# Fitting a minibinder to a TerB family protein

The target is a tellurite resistance TerB family protein from Alphaproteobacteria, possibly just one domain of it. The site is mostly helical, mixing nonpolar patches with charged side chains and short loops.

Target sequence: MKAISHHTALIYTMVIVSAADGSMSEKELKIIGELTKVLPSFQGFDHSRLLAVCQECAQILQEPDGADAVMGLIDEGLPDVLHETAYWVALEVALADRRIALEEVRMLDALRRRLEIDKLTAAAIERGARAKYQVA

The 63-residue starting binder has two helices and a tail: SEKARRLYRRLVALGEALDRAVRSGAPEETIEAIFDALVHTFAEFVHQRLREWEREGGPDRYR

Folding the sequences together gives this model.
């Protein structure tokens, strides 16, 4: 299994979380695209490849044990310093419509455990993401 | 599963149709329709595969 770039790993993370409940809006895809344009972790990413990266994720997922393979590629593609960044971007896409489906909650928990993010740190990131999306 | 394979095959076909439409300079409405179908099919596919993964105990293997 070849290692993927940290750009690709972050995109896989956002995509599997946003699509976990079987519904993905153009808003969620736009948010993913916007994050690839503004986050420092995406410096150097060729934004025209976003669709191709999503298609590559699907190609892996269709294989036997494909979901484990994607989770492994995410873990292998992320330096330790970016594990918390990956959790944050997953929350950004999960909170985009201001509610989190049960499927997204389960996926976020699996991601936290795979990336070995402790519960206190995960809760802090969640609170920060929720604060961003609060409206009066 | 058979449902996942159907969804993946449709996803591949829609991806190829989108590529052809862009290269041929198809109307914006046509490109948008294909993209919308692609996004919808992608979400259904991912959901199905993650459900299968969950039934197989996949996420429980992580601590």

All structures and binding outcomes here come from computation, not from measurement. Swaps are always in the binder, and the residues they contact are the target's. Each mutant is built on the current lead, initially the starting binder.

## 1. Tyr8Gln, Val39Phe, Glu56Lys, Arg61Phe

Tyr8 lies against target Ala58, Gln59 and Gln62, and Val39 against Met24. Glu56 sits near Asp65, and Arg61 pairs with Asp68. Does this mutant outperform the current lead?

No, it is predicted to underperform badly. No reliable pose emerges, so the cause is unclear.

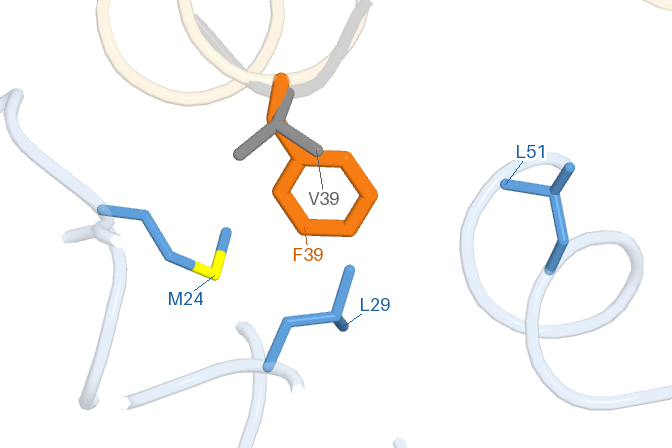
Val39Phe is overlaid on the earlier pose, with the old side chain gray, the new one orange, and target Met24, Leu29 and Leu51 blue. Each close-up shows one of several predicted models, with close polar atoms joined by dashes; the text follows the consensus of the predictions, so the two can differ.

## 2. Leu50Ala

Leu50 nestles against target Ala20 and Met107. Does alanine tighten or loosen binding?

It loosens it, by the model's account. The pose is uncertain, but a methyl group probably leaves empty the nonpolar space that leucine fills.

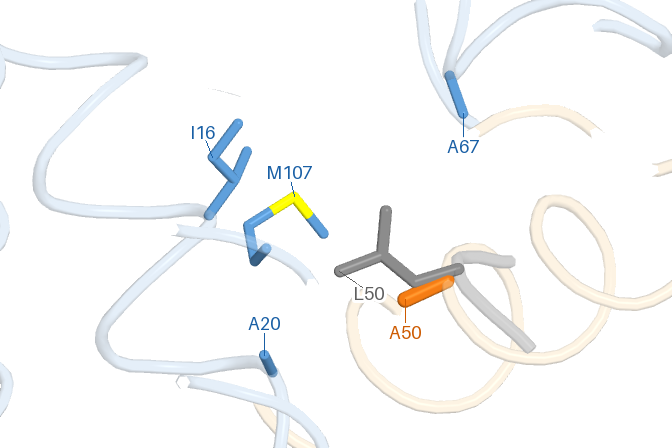
Leu50Ala appears with target Ile16, Ala20, Ala67 and Met107.

## 3. Phe35Pro, Leu38Ala, Phe45Met, Arg61Lys

Phe35 touches target Leu29, Leu38 meets Leu51, Phe45 covers Ala58, Leu61 and Gln62, and Arg61 pairs with Asp68. Would this mutant outcompete the current lead?

No, it is expected to lose. Its placement is unreliable; proline may disturb the helix, though no swap is tested alone.

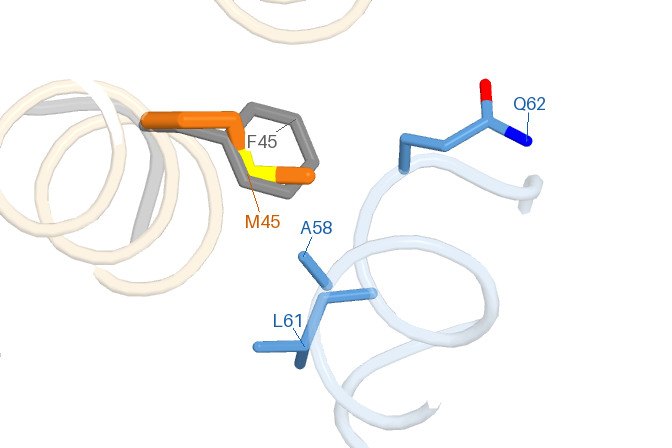
Phe45Met appears with target Ala58, Leu61 and Gln62.

## 4. Arg49Met, Leu50Ala, Trp53Phe

Arg49 hydrogen-bonds to the target backbone at Leu61 and Glu63, and Leu50 touches Ala20 and Met107. Trp53 sits among Ala67, Met71 and Met107, hydrogen-bonding to Asp68. Is this mutant the better binder?

No, it is predicted to be far worse, with no dependable pose. Removing hydrogen-bond donors may compound the cost of Leu50Ala.

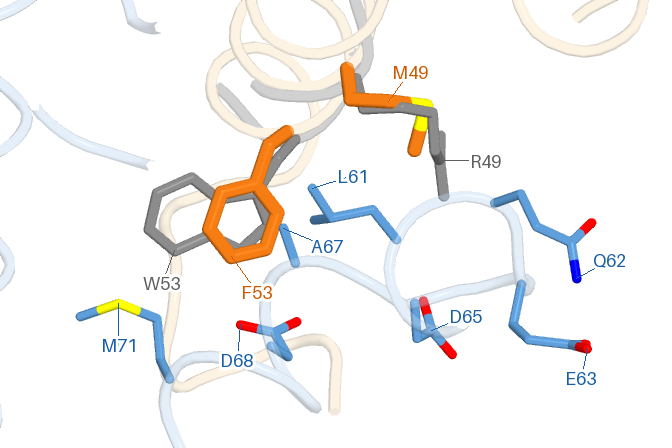
Arg49Met and Trp53Phe are overlaid on the earlier pose near target Leu61, Glu63, Asp68 and Met71.

## 5. Val39Arg, Arg49Lys, Glu54Phe, Tyr62Arg

Val39 touches target Met24, Arg49 bonds to the Leu61 and Glu63 backbone, and Glu54 pairs with Arg106. Tyr62 hydrogen-bonds to Asp68 and contacts Met71, Ala110, Arg113 and Arg114. Is binding tightened or loosened?

Tightened, in the prediction, and this becomes the current lead. Arg39 adds a hydrogen bond to Met24's backbone and a salt bridge to Glu26. Lys49 keeps the Leu61 bond, Phe54 rests on Arg106 and Met107, and Arg62 has no steady partner. Charge pairing at 39 and nonpolar packing at 54 may both contribute.

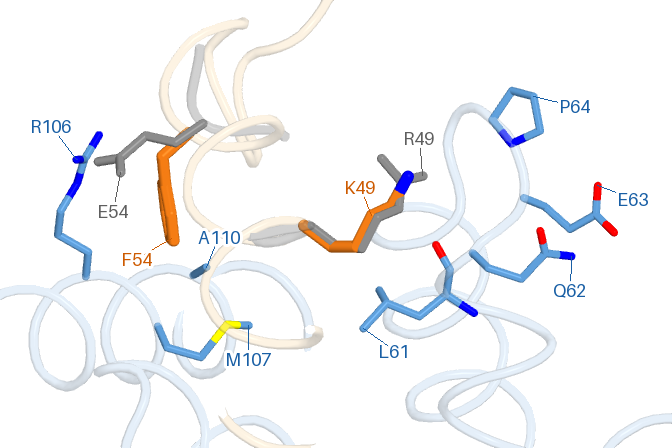
Arg49Lys and Glu54Phe appear with target Leu61, Gln62, Arg106 and Met107.

## 6. Pro59Leu

Pro59, in the tail, touches target Ala110 and Arg113. Would the leucine mutant outcompete the current lead?

Plausibly not; they are modelled as evenly matched, so proline stays. Leucine also reaches Arg114, but that extra packing apparently adds little.

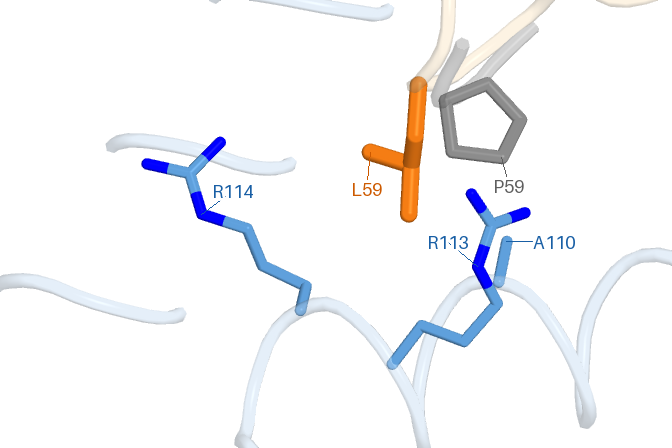
Pro59Leu appears with target Ala110, Arg113 and Arg114.

## 7. Leu18Ala, Phe35Ile, Phe42Met

Leu18 grazes target Leu51, Phe35 meets Leu29, and Phe42 spans Val15, Ala19, Met24, Cys54 and Ala58. Does this mutant outperform the current lead?

No, it is predicted to underperform. Ala18 and Ile35 make no lasting contact, and Met42 keeps only Cys54 and Ala58. The smaller side chains probably cover this nonpolar surface less well.

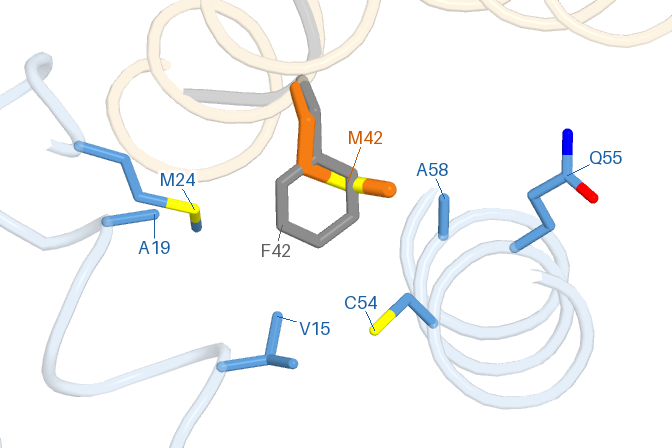
Phe42Met appears with target Val15, Ala19, Met24, Cys54 and Ala58.

## 8. Arg39His, Ala43Asp, Leu50Arg

Arg39 holds target Met24 and Glu26, Ala43 fits against Ala19, Gly22 and Ser23, and Leu50 meets Ala20 and Met107. Does binding tighten or loosen?

Predicted binding loosens sharply, and no trustworthy pose remains. Burying charges at 43 and 50 is a plausible cause, as is giving up arginine's salt bridge.

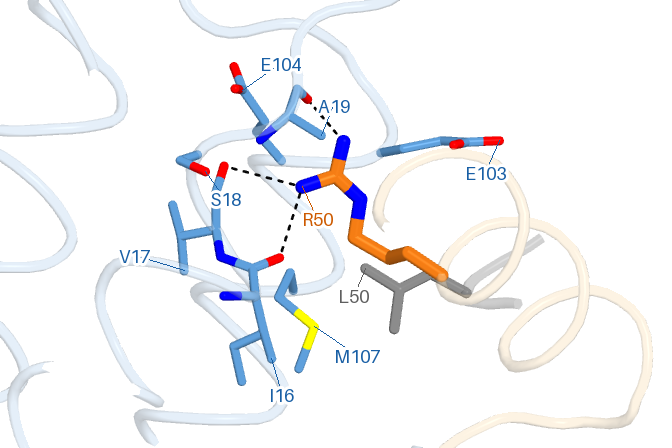
Leu50Arg appears with target Ile16, Ala19, Glu103 and Met107.

## 9. His47Tyr

His47 hydrogen-bonds to the backbone of target Ala20 and touches Asp21, Gly22 and Glu103. Would the tyrosine mutant win the target from the current lead?

Probably not; the predictions are about level, and histidine stays. Tyrosine keeps the packing without the hydrogen bond, suggesting that bond is dispensable.

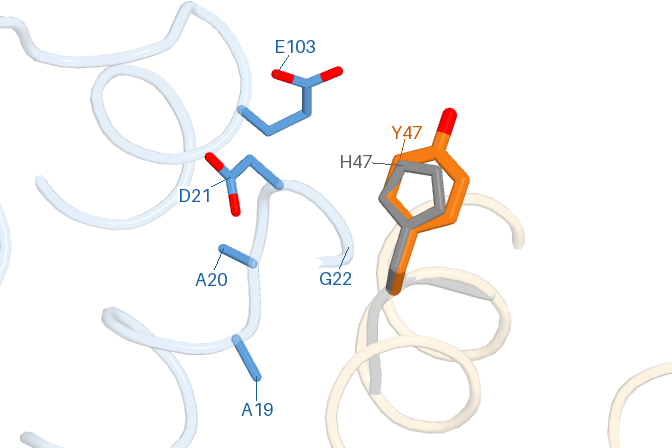
His47Tyr appears with target Ala20, Asp21, Gly22 and Glu103.

## 10. Ala43Val, Glu44Asp, Lys49Glu, Phe54Met

Ala43 adjoins target Ala19, Gly22 and Ser23, and Glu44 brushes Gly22. Lys49 bonds to Leu61's backbone, while Phe54 covers Arg106 and Met107. Does this mutant beat the current lead?

No, its computed binding is weaker. Val43 shifts to Ser23 and Met24, Asp44 loses touch, Glu49 lacks the hydrogen bond, and Met54 keeps the same partners. Binder Arg39 also loses Glu26, so a small shift along the helix may be involved.

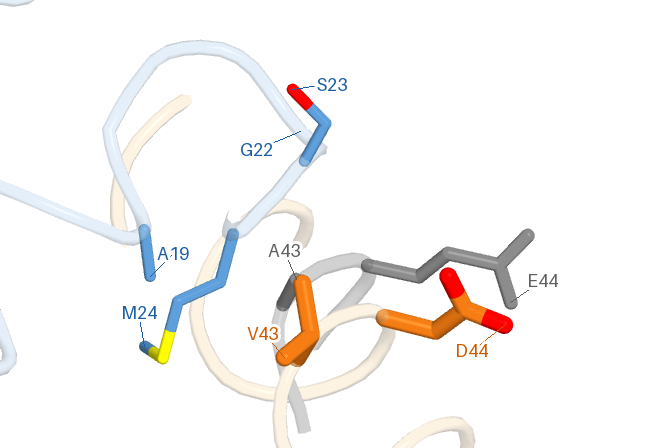
Ala43Val and Glu44Asp appear with target Ala19, Gly22, Ser23 and Met24.

## 11. Phe45Gln

Phe45 lies across target Ala58, Leu61 and Gln62. With glutamine, is binding tightened or loosened?

Tightened, according to the model, and the swap joins the current lead. Gln45 still touches Ala58 and now hydrogen-bonds to its backbone, while binder Val46 gains target Ile16. An amide can satisfy a backbone group as a phenyl ring cannot, which may outweigh the lost packing.

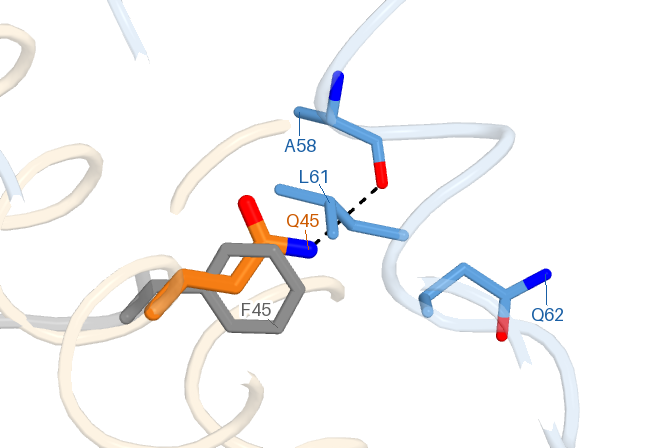
Phe45Gln appears with target Ala58, Leu61 and Gln62.

## 12. Glu44Arg, Arg51Glu, Pro59Asp

Glu44 skims target Gly22, Arg51 has no steady partner, and Pro59 touches Ala110 and Arg113. Would this mutant outcompete the current lead?

Yes, it is predicted to, and all three swaps carry forward. Glu51 forms a salt bridge with Arg106, despite nearby Glu103, and Asp59 forms one with Arg113. Arg44 still only skims Gly22. Matching acids to the target's arginines probably helps, though the contributions cannot be separated.

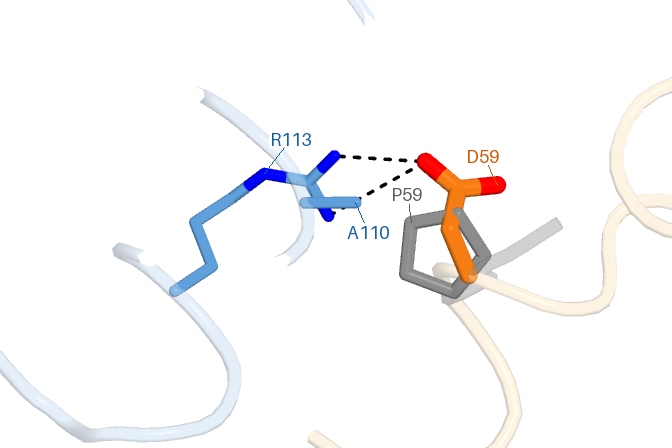
Pro59Asp appears with target Ala110 and Arg113.

## 13. Phe42Trp, Phe54Glu, Asp60Glu

Phe42 contacts target Val15, Met24 and Ala58, Phe54 covers Arg106, Met107 and Ala110, and Asp60 pairs with Arg113. Does this mutant outperform the current lead?

No, it falls far behind in the prediction. Trp42 moves to Leu51, Cys54 and Gln55, while Glu54 and Glu60 find no stable partners. Tryptophan may be too bulky for phenylalanine's niche, and the other lost contacts could add to the cost.

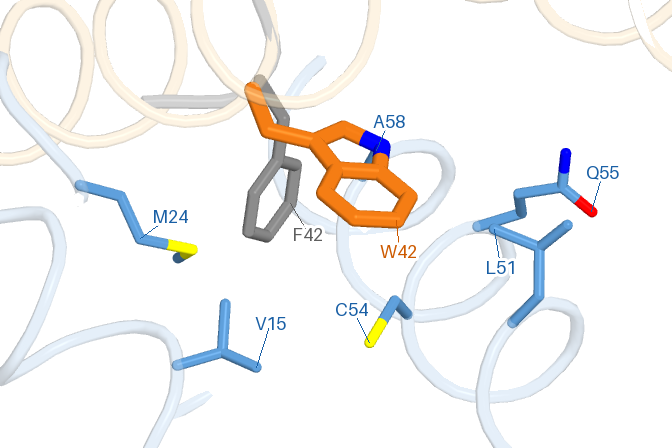
Phe42Trp appears with target Val15, Met24, Leu51, Cys54 and Gln55.

## 14. Tyr8Phe, Ala33Glu, Gln45Phe, Asp59Glu

Tyr8 rests on target Ala58, Gln59 and Gln62, and Ala33 has no regular contact. Gln45 bonds to Ala58's backbone, and Asp59 pairs with Arg113. Is binding tighter or looser?

Looser, as modelled. Phe8 keeps the same partners, Glu33 stays free, and Glu59 switches to Arg114, near the like-charged Asp68. Phe45 gives up the hydrogen bond; reversing the helpful swap of mutant 11 likely explains part of the drop.

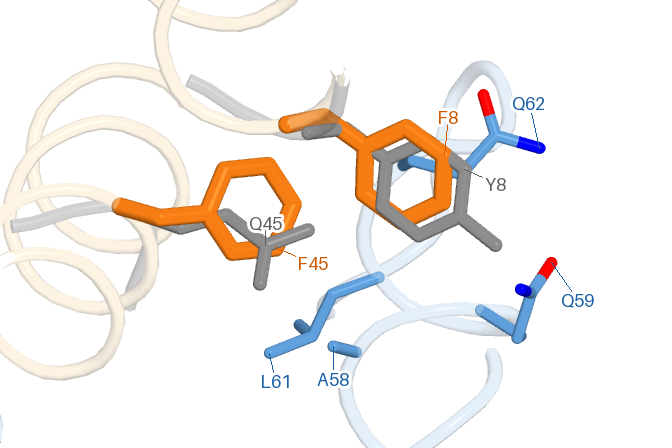
Tyr8Phe and Gln45Phe appear with target Ala58, Gln59, Leu61 and Gln62.

## 15. Gly15Ser, Leu38Asn, Val46Ala, Arg61Gln

Gly15 grazes target Gln55, and Leu38 brushes Leu51 and Gln55. Val46 presses on Ile16 and Ala19, and Arg61 pairs with Asp68. Would this mutant outcompete the current lead?

No, it is expected to lose heavily. Ser15 gains a hydrogen bond to Gln59, but Ala46 hardly reaches the target, Asn38 and Gln61 disengage, and binder Tyr8 loses its packing. Those losses probably outweigh the new bond and fresh contacts with target Leu51.

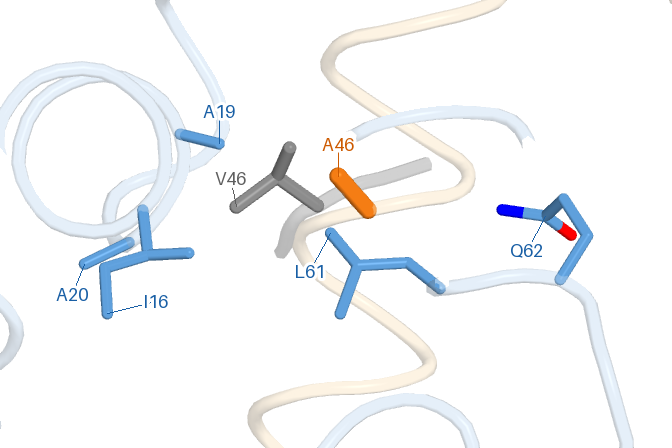
Val46Ala appears with target Ile16, Ala19, Leu61 and Gln62.

## 16. Gln45Arg, Leu50Tyr, Arg62Trp

Gln45 bonds to target Ala58, Leu50 sits against Ala20 and Met107, and Arg62 lies near the like-charged Arg114. Does this mutant surpass the current lead?

No, its predicted binding is much weaker. Without a credible pose the reason is tentative, but larger residues at 45 and 50 could crowd the interface.

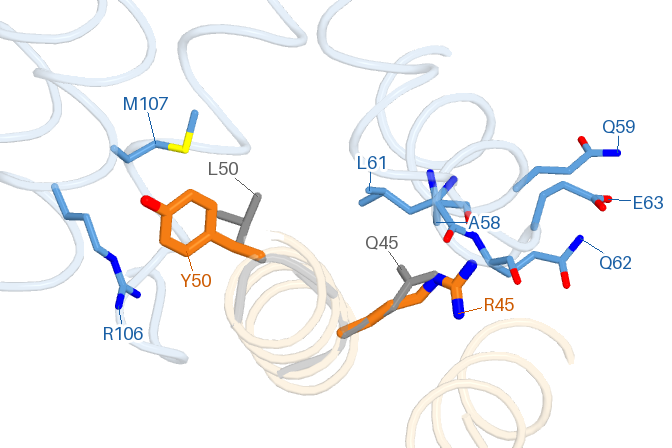
Leu50Tyr and Gln45Arg are overlaid on the earlier pose near target Ala58, Leu61, Arg106 and Met107.

## 17. Leu18Met, Phe42Lys, Gln45Asp, Arg62Lys

Leu18 brushes target Leu51, Phe42 contacts Val15, Met24 and Ala58, Gln45 bonds to Ala58, and Arg62 neighbors Arg114. Is binding tightened or loosened?

Greatly loosened, the model suggests, with no settled pose. Lys42 would put charge on a nonpolar patch, and Asp45 cannot donate glutamine's hydrogen bond; either could hurt.

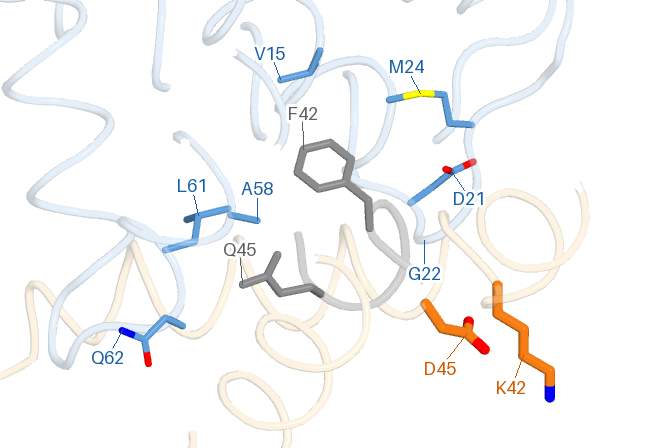
Phe42Lys and Gln45Asp are overlaid on the earlier pose near target Val15, Met24, Ala58 and Leu61.

## What this target wants from a binder

The best design is mutant 12, predicted to bind far better than the start. It carries Val39Arg, Glu44Arg, Phe45Gln, Arg49Lys, Arg51Glu, Glu54Phe, Pro59Asp and Tyr62Arg.

Final sequence: SEKARRLYRRLVALGEALDRAVRSGAPEETIEAIFDALRHTFARQVHQKLEEWFREGGDDRRR

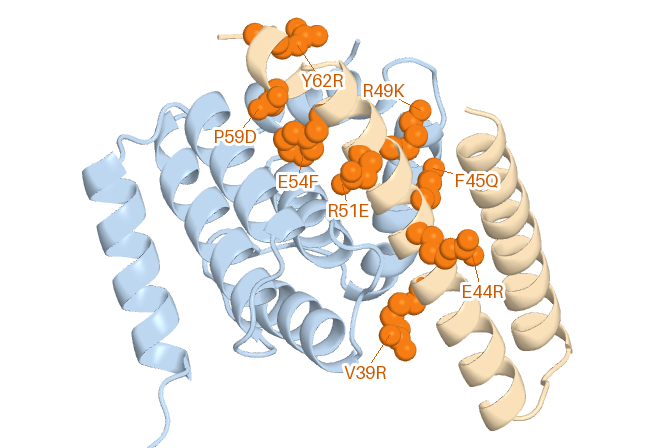
The final complex shows the target in pale blue, the binder in pale orange, and changed side chains as orange spheres.

The predictions favor a closely fitted nonpolar face on the binder's second helix. Phe42 meets target Val15, Met24 and Ala58; small Ala43 lies against Gly22 and Ser23; Val46 meets Ile16 and Ala19; and Leu50, Trp53 and Phe54 surround Met107.

Around that face, they favor hydrogen-bond donors at binder positions 39, 45 and 49, facing the target's backbone. They also favor complementary charges: binder Arg39 and Arg61 opposite Glu26 and Asp68, and acids at 51, 59 and 60 opposite Arg106 and Arg113. Of these preferences, only Leu50 over alanine and Gln45 over phenylalanine rest on single swaps.

Tyrosine at 47 and leucine at 59 bring no predicted gain. Judging mostly from combined swaps, the predictions argue against shrinking 46 or 50, enlarging 50, replacing phenylalanine at 42, and placing charge at 42, 43, 45 or 50.